User: A tyrosine on a helix, with acidic residues to one side and a hydrophobic patch to the other, marks this site on a Lachnospiraceae HicB-like antitoxin domain protein. The binder is an antibody Fv.

Target: MTYYYPAVIRKKEDGYRVDVIDLEDCYGEGKTKEEALEDARYAGVNWLLVESEESMDFPRQTHLDDIVLGEGEEKTMLAFLMPKEGWDE

Starting design: VH: QVQLVQSGAEVKKPGASVKVSCKVSGYTDTPYAIHWVRQAPGKGLEWMGGFFTRRGKAIYAQKFQGRVTMTEDTSTDTAYMELSSLRSEDTAVYYCATDNPGTGALFAFDPWGRGTLVTVSS VL: QSALTQPPSASGSPGQSVTISCTGTSSFDIDSPYLSWYQQHPGKAPKLMIYEASKRPSGVPDRFSGSKSGNTASLTVSGLQAEDEADYYCSSLGFGPDLYVFGTGTKVTVL

The two are predicted to dock like this:
């Protein structure tokens, strides 16, 4: 099952930070943009896995067009590949 | 290099509790989770649960639900696993492990602690 | 019982190849990118050999390779050496009673 959430890419002094804005305190960091995006993808899957222990009622995704960027910021949609449900019953 | 330094071996009686520590040493990014895996003598690896440090929550394997508590002290970078109501079949080596910061992959455990032997005998 | 089944043992002579299977049950789909393989020598902690089904961490020789087809993953050790004698475990994230599981383990003997 794949879930999609928007993220904001922010340049930092020593690299990049990517915030998954609809998931509370969910972010990735890295020296390159690509590393920060990868870290954010793993952080997002981790976030959703923990949340799924309580409820599958995940946060509503913000539409990309509704995201207001600061100077030098970028936005993108991230895909979060969740494991298939393992129950046979 | 990141290292996970575990507390020393323990000998316990049935019905007691044990609390094993796992200190993160070295320079690292915050891991996604710190996991606990045990291995009884001559047996396979058994995932007990993980403390998901970025979420501040633990997820436990069903077998241990109600007997195990996993926590972290961020001021000392130390994770803890406490197992209560010990039985002889809880005799095992208890490992902590974390997601590999170099790979960034979830549930790809590297590094591992060296293990803590817990012996439960009457 | 583990949701991931491995053969209890496998063996080969030096220089040969050994392939270890890891098969999920009907209620456990290992189609996930969260499949890993670990090597464990006696008295030592496990070592990550393969992650994301087929990727090698830095420092793991390329004679260790992983693959997956359907609900079966495979670890192949080519150019078998004496130090490859160890226990090998697959592992996977999945949905079931437990979030994460290890396979039943395979003892590899170098003849």
């Amino acid at each position: 099952m794949t879930y999609y959430y928007p993220a904001v890419i922010r340049k930092k002094e020593d690299g990049y930070r990517v915030d998954v804005i609809d998931l509370e305190d969910c972010y990735g960091e890295g020296k390159t943009k690509e590393e920060a995006l990868e870290d954010a993808r793993y952080a997002g899957v981790n976030w959703l896995l923990v949340e799924s222990e309580e409820s599958m009622d995940f946060p509503r995704q913000t539409h990309l067009d509704d995201i207001v960027l600061g100077e030098g910021e970028e936005k993108t949609m991230l895909a979060f590949l969740m494991p298939k449900e393992g129950w046979d019953e | 290099q990141v290292q996970l330094v575990q507390s020393g071996a323990e000998v316990k009686k049935p019905g007691a509790s044990v609390k094993v520590s796992c200190k993160v040493s070295g320079y690292t990014d915050t891991p996604y989770a710190i996991h606990w895996v045990r291995q009884a003598p001559g047996k396979g690896l058994e995932w007990m649960g993980g403390f998901f440090t970025r979420r501040g929550k633990a997820i436990y394997a069903q077998k241990f639900q109600g007997r195990v508590t996993m926590t972290e002290d961020t001021s000392t970078d130390t994770a803890y696993m406490e197992l209560s109501s010990l039985r002889s079949e809880d005799t095992a080596v208890y490992y902590c492990a974390t997601d590999n910061p170099g790979t960034g992959a979830l549930f790809a455990f590297d590094p591992w602690g060296r293990g803590t032997l817990v012996t439960v005998s009457s | 019982q583990s949701a991931l089944t491995q053969p209890p043992s496998a063996s080969g002579s030096p220089g040969q190849s050994v392939t270890i299977s890891c098969t999920g049950t009907s209620s456990f789909d290992i189609d996930s990118p969260y499949l890993s393989w670990y090597q464990q020598h006696p008295g030592k902690a496990p070592k990550l050999m393969i992650y994301e089904a087929s990727k090698r961490p830095s420092g793991v020789p390329d004679r260790f390779s992983g693959s997956k087809s359907g609900n079966t993953a495979s670890l192949t050790v080519s150019g078998l050496q004496a130090e490859d004698e160890a226990d090998y475990y697959c592992s996977s994230l999945g949905f079931g009673p437990d979030l994460y599981v290890f396979g039943t383990g395979t003892k590899v003997t170098v003849l």

How do they meet?

Model: All structures and outcomes here come from computation, not experiment. Numbering runs sequentially along each chain; binder residues are marked heavy or light, and the rest are the target's. That tyrosine, Y42, lies against heavy Y32 and heavy L106. Heavy CDR-H2 covers N46, W47 and V50, while the light chain reaches L49 and the stretch from L81 to E85.

User: Judge the trial of heavy R55→N with light L93→F: does predicted binding drop?

Model: Yes, it drops. In the starting design, heavy R55 forms a salt bridge with E51, and light L93 rests against L49 and P83. The variant has no reliable pose, so its contacts are unknown, and neither substitution can be blamed alone.

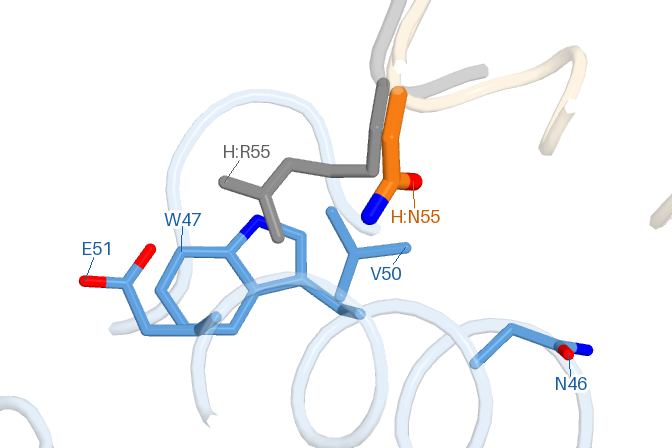
Heavy R55→N near target W47, V50 and E51, with the old side chain gray, the new one orange and target residues blue. Here and below, any dashes link polar atoms that lie close in one sampled model; the text follows the consensus of the predictions, so the two can differ.

User: Is light L93→R predicted to bind more tightly than the starting design?

Model: No, less tightly. This CDR-L3 arginine keeps P83 and reaches W87 but leaves L49, and light CDR-L1 loses contacts with L81. A charged side chain probably suits this hydrophobic patch poorly.

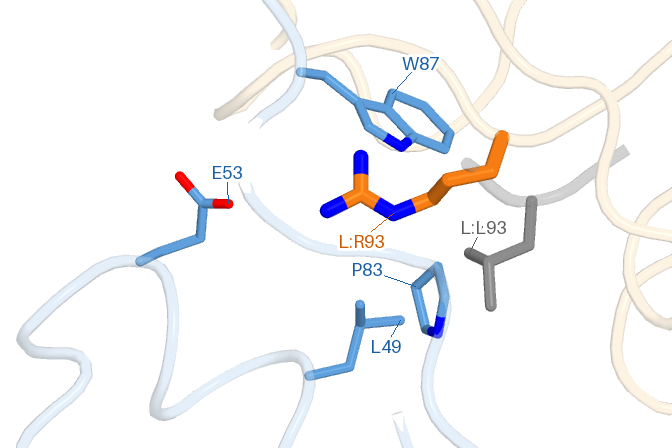
Light L93→R with target L49, P83 and W87.

User: Does heavy Y32→L with light L93→Y make a stronger or weaker binder?

Model: Weaker, by prediction. Heavy Y32 in CDR-H1 hydrogen-bonds to D39 and lies against Y42 and A43. Leucine lacks its hydroxyl and ring, while light Y93 adds bulk. Either could matter, but the variant cannot be placed with confidence.

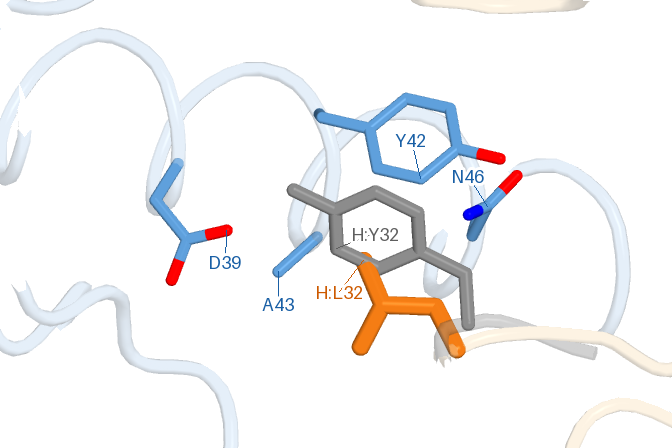
Heavy Y32→L with target D39, Y42 and A43.

User: Tighter or looser binding after heavy F52→A?

Model: Looser, in the model. The CDR-H2 ring covers N46 and V50, which alanine hardly reaches. Light L99 gains contact with L49, apparently too little to replace that buried surface.

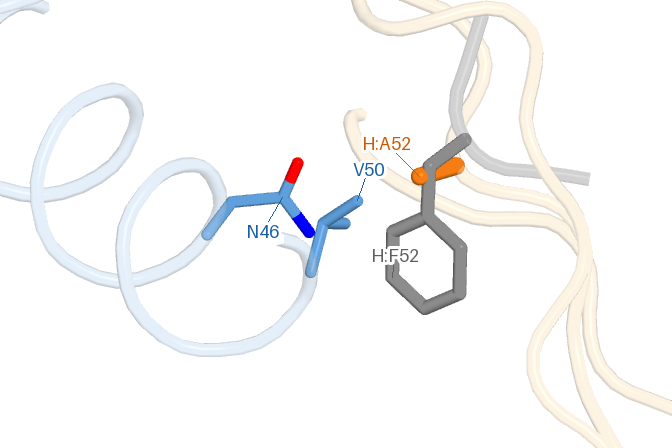
Heavy F52→A with target N46 and V50.

User: Could light S27→E weaken the interaction?

Model: Unlikely; it is expected to stay similar. This CDR-L1 serine only grazes G86, W87 and D88, and glutamate grazes just W87. The salt bridge from light D31 to K84 disappears at no evident cost.

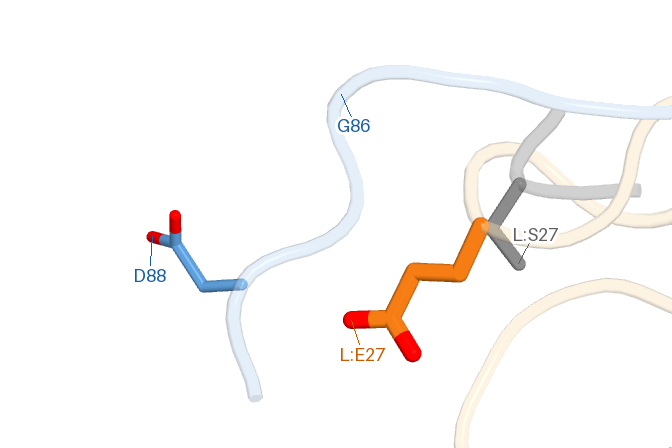
Light S27→E with target G86 and D88.

User: Judge light F28→L with light P97→I: does computed binding drop?

Model: No, it holds steady. Light F28 merely brushes G86, and leucine makes no lasting contact; nor does either residue at light 97. Light E52 loses its hydrogen bond to Y42. The starting design remains the best design so far.

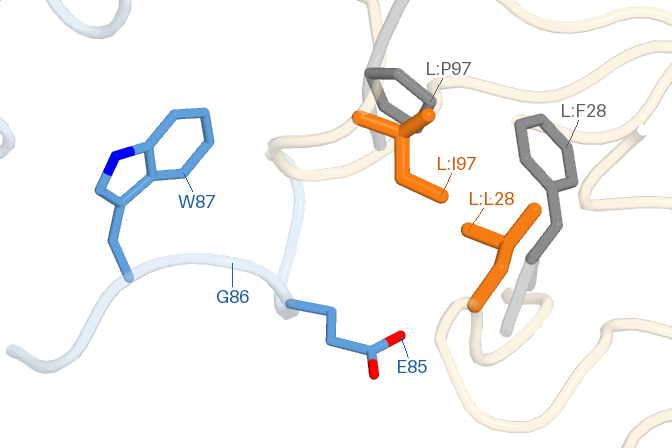
Light F28→L and light P97→I with target E85, G86 and W87.

User: Does heavy R55→D bind more tightly than the best design so far?

Model: No, it is predicted to bind far less tightly. The arginine pairs with E51, hydrogen-bonds to the W47 backbone and lies along W47 and V50. Aspartate is short and probably repels E51, though no dependable pose shows this.

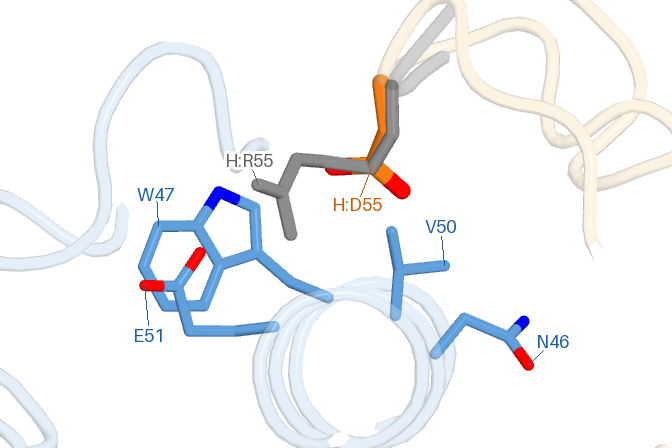
Heavy R55→D with target W47, V50 and E51.

User: Is heavy P101→R a stronger or weaker binder?

Model: Stronger, as modelled, and the substitution is carried forward. The CDR-H3 proline has no stable contact, whereas arginine forms a salt bridge with D39, taking over from heavy R54. Heavy D99 replaces light E52 as a hydrogen-bond partner of Y42, and light D31 loses its bridge to K84. The gain plausibly comes from CDR-H3 engaging both D39 and Y42.

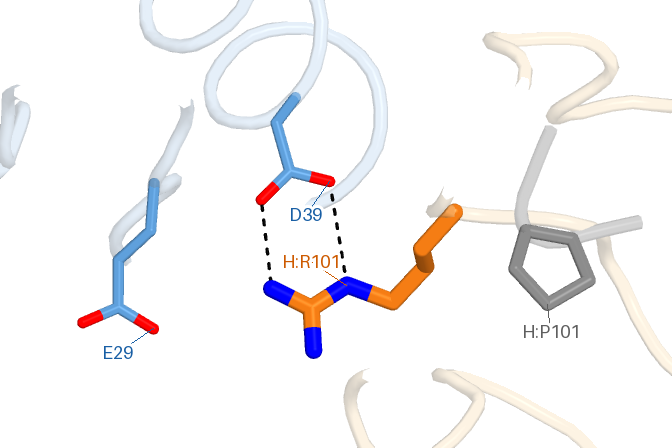
Heavy P101→R with target E29 and D39.

User: Tighter or looser after heavy L106→F?

Model: Neither, really, in the prediction, so leucine stays. Both residues lean on Y42 from CDR-H3. Phenylalanine finds no new partner and loses the backbone hydrogen bond to Y42, suggesting that a ring alone adds little.

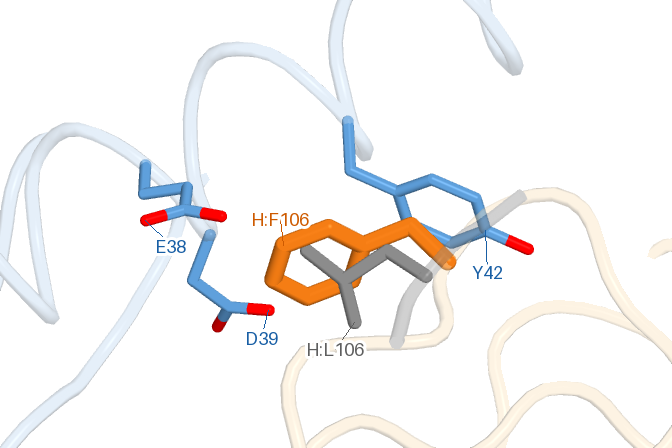
Heavy L106→F with target E38, D39 and Y42.

User: Could heavy R54→V with light F28→L weaken the interaction?

Model: Yes, it is predicted to. In CDR-H2, heavy R54 lies against Y27 and hydrogen-bonds to its backbone; valine meets W47 instead. Heavy D99 also lets go of Y42, while light L28 only skims G86. Since light F28→L was tolerated in an earlier pair, valine is the likelier cause, though this trial does not isolate it.

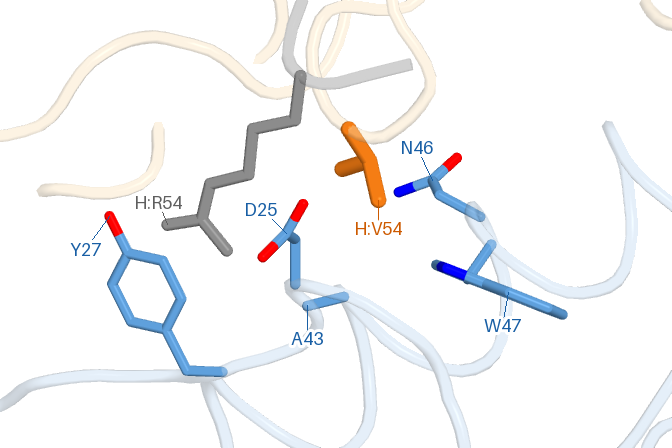
Heavy R54→V with target Y27 and W47.

User: Judge heavy D29→F with heavy L106→Y: does predicted binding drop?

Model: No, it climbs, and both join the best design so far. In CDR-H1, heavy D29 sits near the like-charged target E29, and phenylalanine replaces that probable repulsion with packing. Heavy Y106 keeps the Y42 contacts, extends over E38 and D39, and hydrogen-bonds to the D39 backbone. Heavy R101 also gains a salt bridge to E29. The two substitutions' contributions cannot be separated.

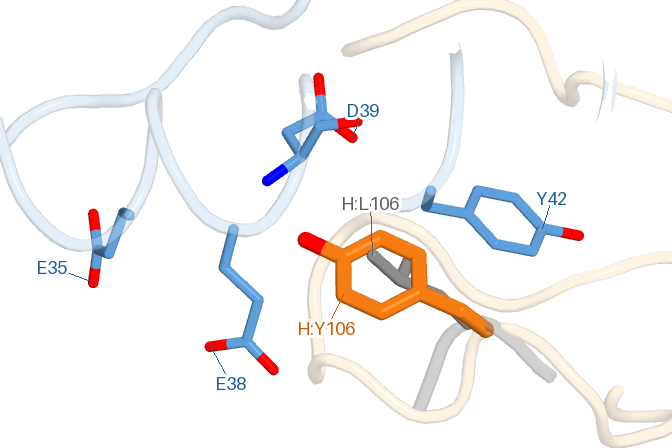
Heavy L106→Y with target E38, D39 and Y42.

User: Does light L93→K bind more tightly than that design?

Model: No, less tightly, by computation. Lysine still touches L49 and P83, but light L99 loses L49, and CDR-H3 loses some packing on E38 and Y42. As with arginine, charge in a hydrophobic patch is a plausible cost.

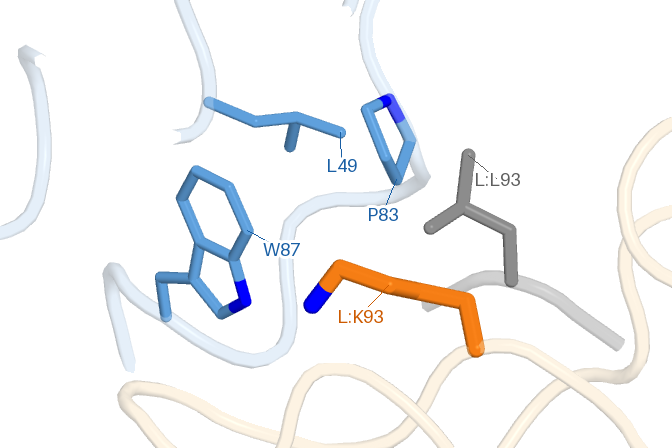
Light L93→K with target L49, P83 and W87.

User: Stronger or weaker with heavy R54→Q and heavy Y106→L?

Model: Much weaker, the prediction says. Glutamine only brushes D25 and Y27, losing the hydrogen bond to the Y27 backbone. Leucine still meets Y42 but gives up E38, D39 and the hydrogen bonds. This trial alone cannot divide the loss between them.

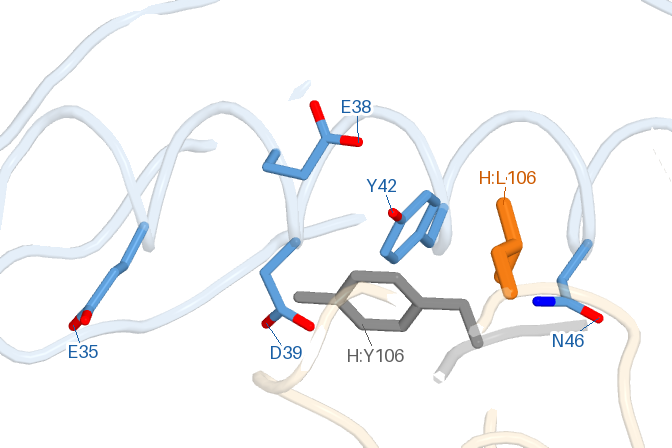
Heavy Y106→L with target E38, D39 and Y42.

User: Tighter or looser after heavy R54→H?

Model: Neither; modelled binding is about level, and arginine stays. Histidine scarcely reaches Y27 and also loses the hydrogen bond, so that bond seems dispensable. This points to removing heavy Y106 as the larger cost in the previous trial, although glutamine and histidine need not behave alike.

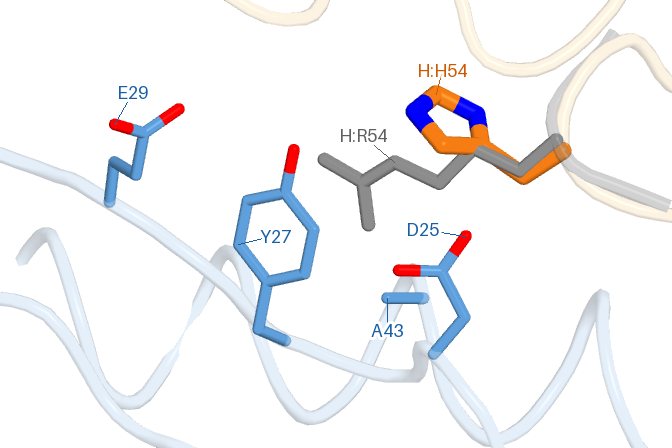
Heavy R54→H with target D25, Y27 and E29.

User: Could heavy A33→V weaken the interaction?

Model: Unlikely; it is predicted to strengthen it, and is kept. This CDR-H1 alanine makes no lasting contact, and valine only grazes Y42 and N46. Heavy I59 gains L49, and light Y34 shifts its packing from P83 to L81. Valine may settle the neighbouring loops, but its own contacts do not explain the gain.

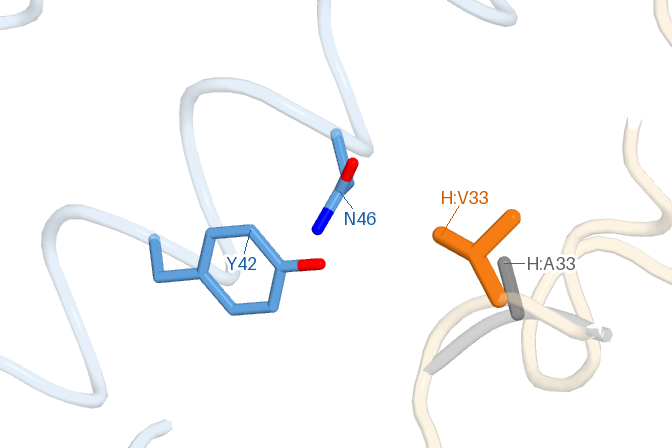
Heavy A33→V with target Y42 and N46.

User: Judge light G96→H: does computed binding drop?

Model: No, it holds steady, and glycine stays. The CDR-L3 glycine just skims E85. Histidine rests on E53 and hydrogen-bonds to it, but heavy I59 loses both E53 and L49, so the changes may cancel.

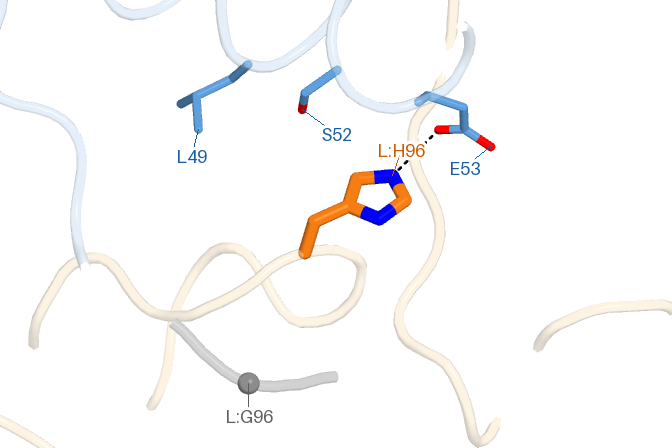
Light G96→H with target L49, S52 and E53, the old binder laid onto the new pose.

User: Which design comes out best, and what does this target want?

Model: The best carries heavy D29→F, A33→V, P101→R and L106→Y, with the light chain unchanged. It is predicted to bind far better than the start, through a confidently modelled interface.

Final design: VH: QVQLVQSGAEVKKPGASVKVSCKVSGYTFTPYVIHWVRQAPGKGLEWMGGFFTRRGKAIYAQKFQGRVTMTEDTSTDTAYMELSSLRSEDTAVYYCATDNRGTGAYFAFDPWGRGTLVTVSS VL: QSALTQPPSASGSPGQSVTISCTGTSSFDIDSPYLSWYQQHPGKAPKLMIYEASKRPSGVPDRFSGSKSGNTASLTVSGLQAEDEADYYCSSLGFGPDLYVFGTGTKVTVL

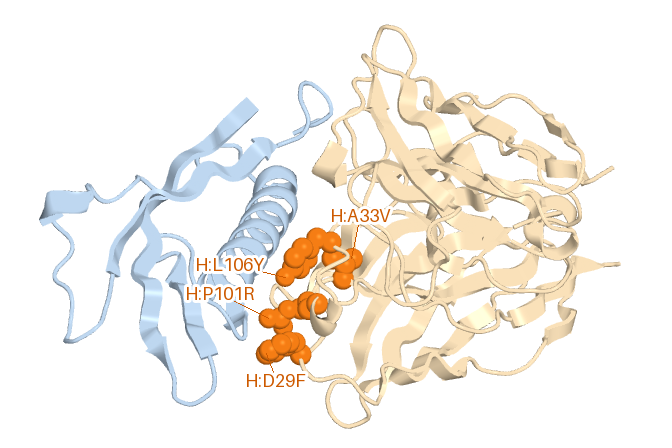
The whole final complex, with the target pale blue, the binder pale orange and side chains that differ from the start as orange spheres.

The predictions favor surrounding Y42 and D39 with side chains that both pack and hydrogen-bond, notably tyrosines at heavy 32 and heavy 106. They favor arginine at heavy 101 to pair with the acidic E29 and D39, and valine over alanine at heavy 33. Phenylalanine in place of the acid at heavy 29 fits too, though it is only tried alongside heavy Y106.

Further along the helix, they favor a large hydrophobic ring at heavy 52 over V50, arginine at heavy 55 facing E51, and leucine at light 93 against L49 and P83. They argue against an acid at heavy 55, a small residue at heavy 52 and positive charge at light 93. Heavy 54 tolerates histidine, while valine and glutamine there appear only in losing pairs. The substitutions tried on the rim, at light 27, 28, 96 and 97, bring no predicted gain.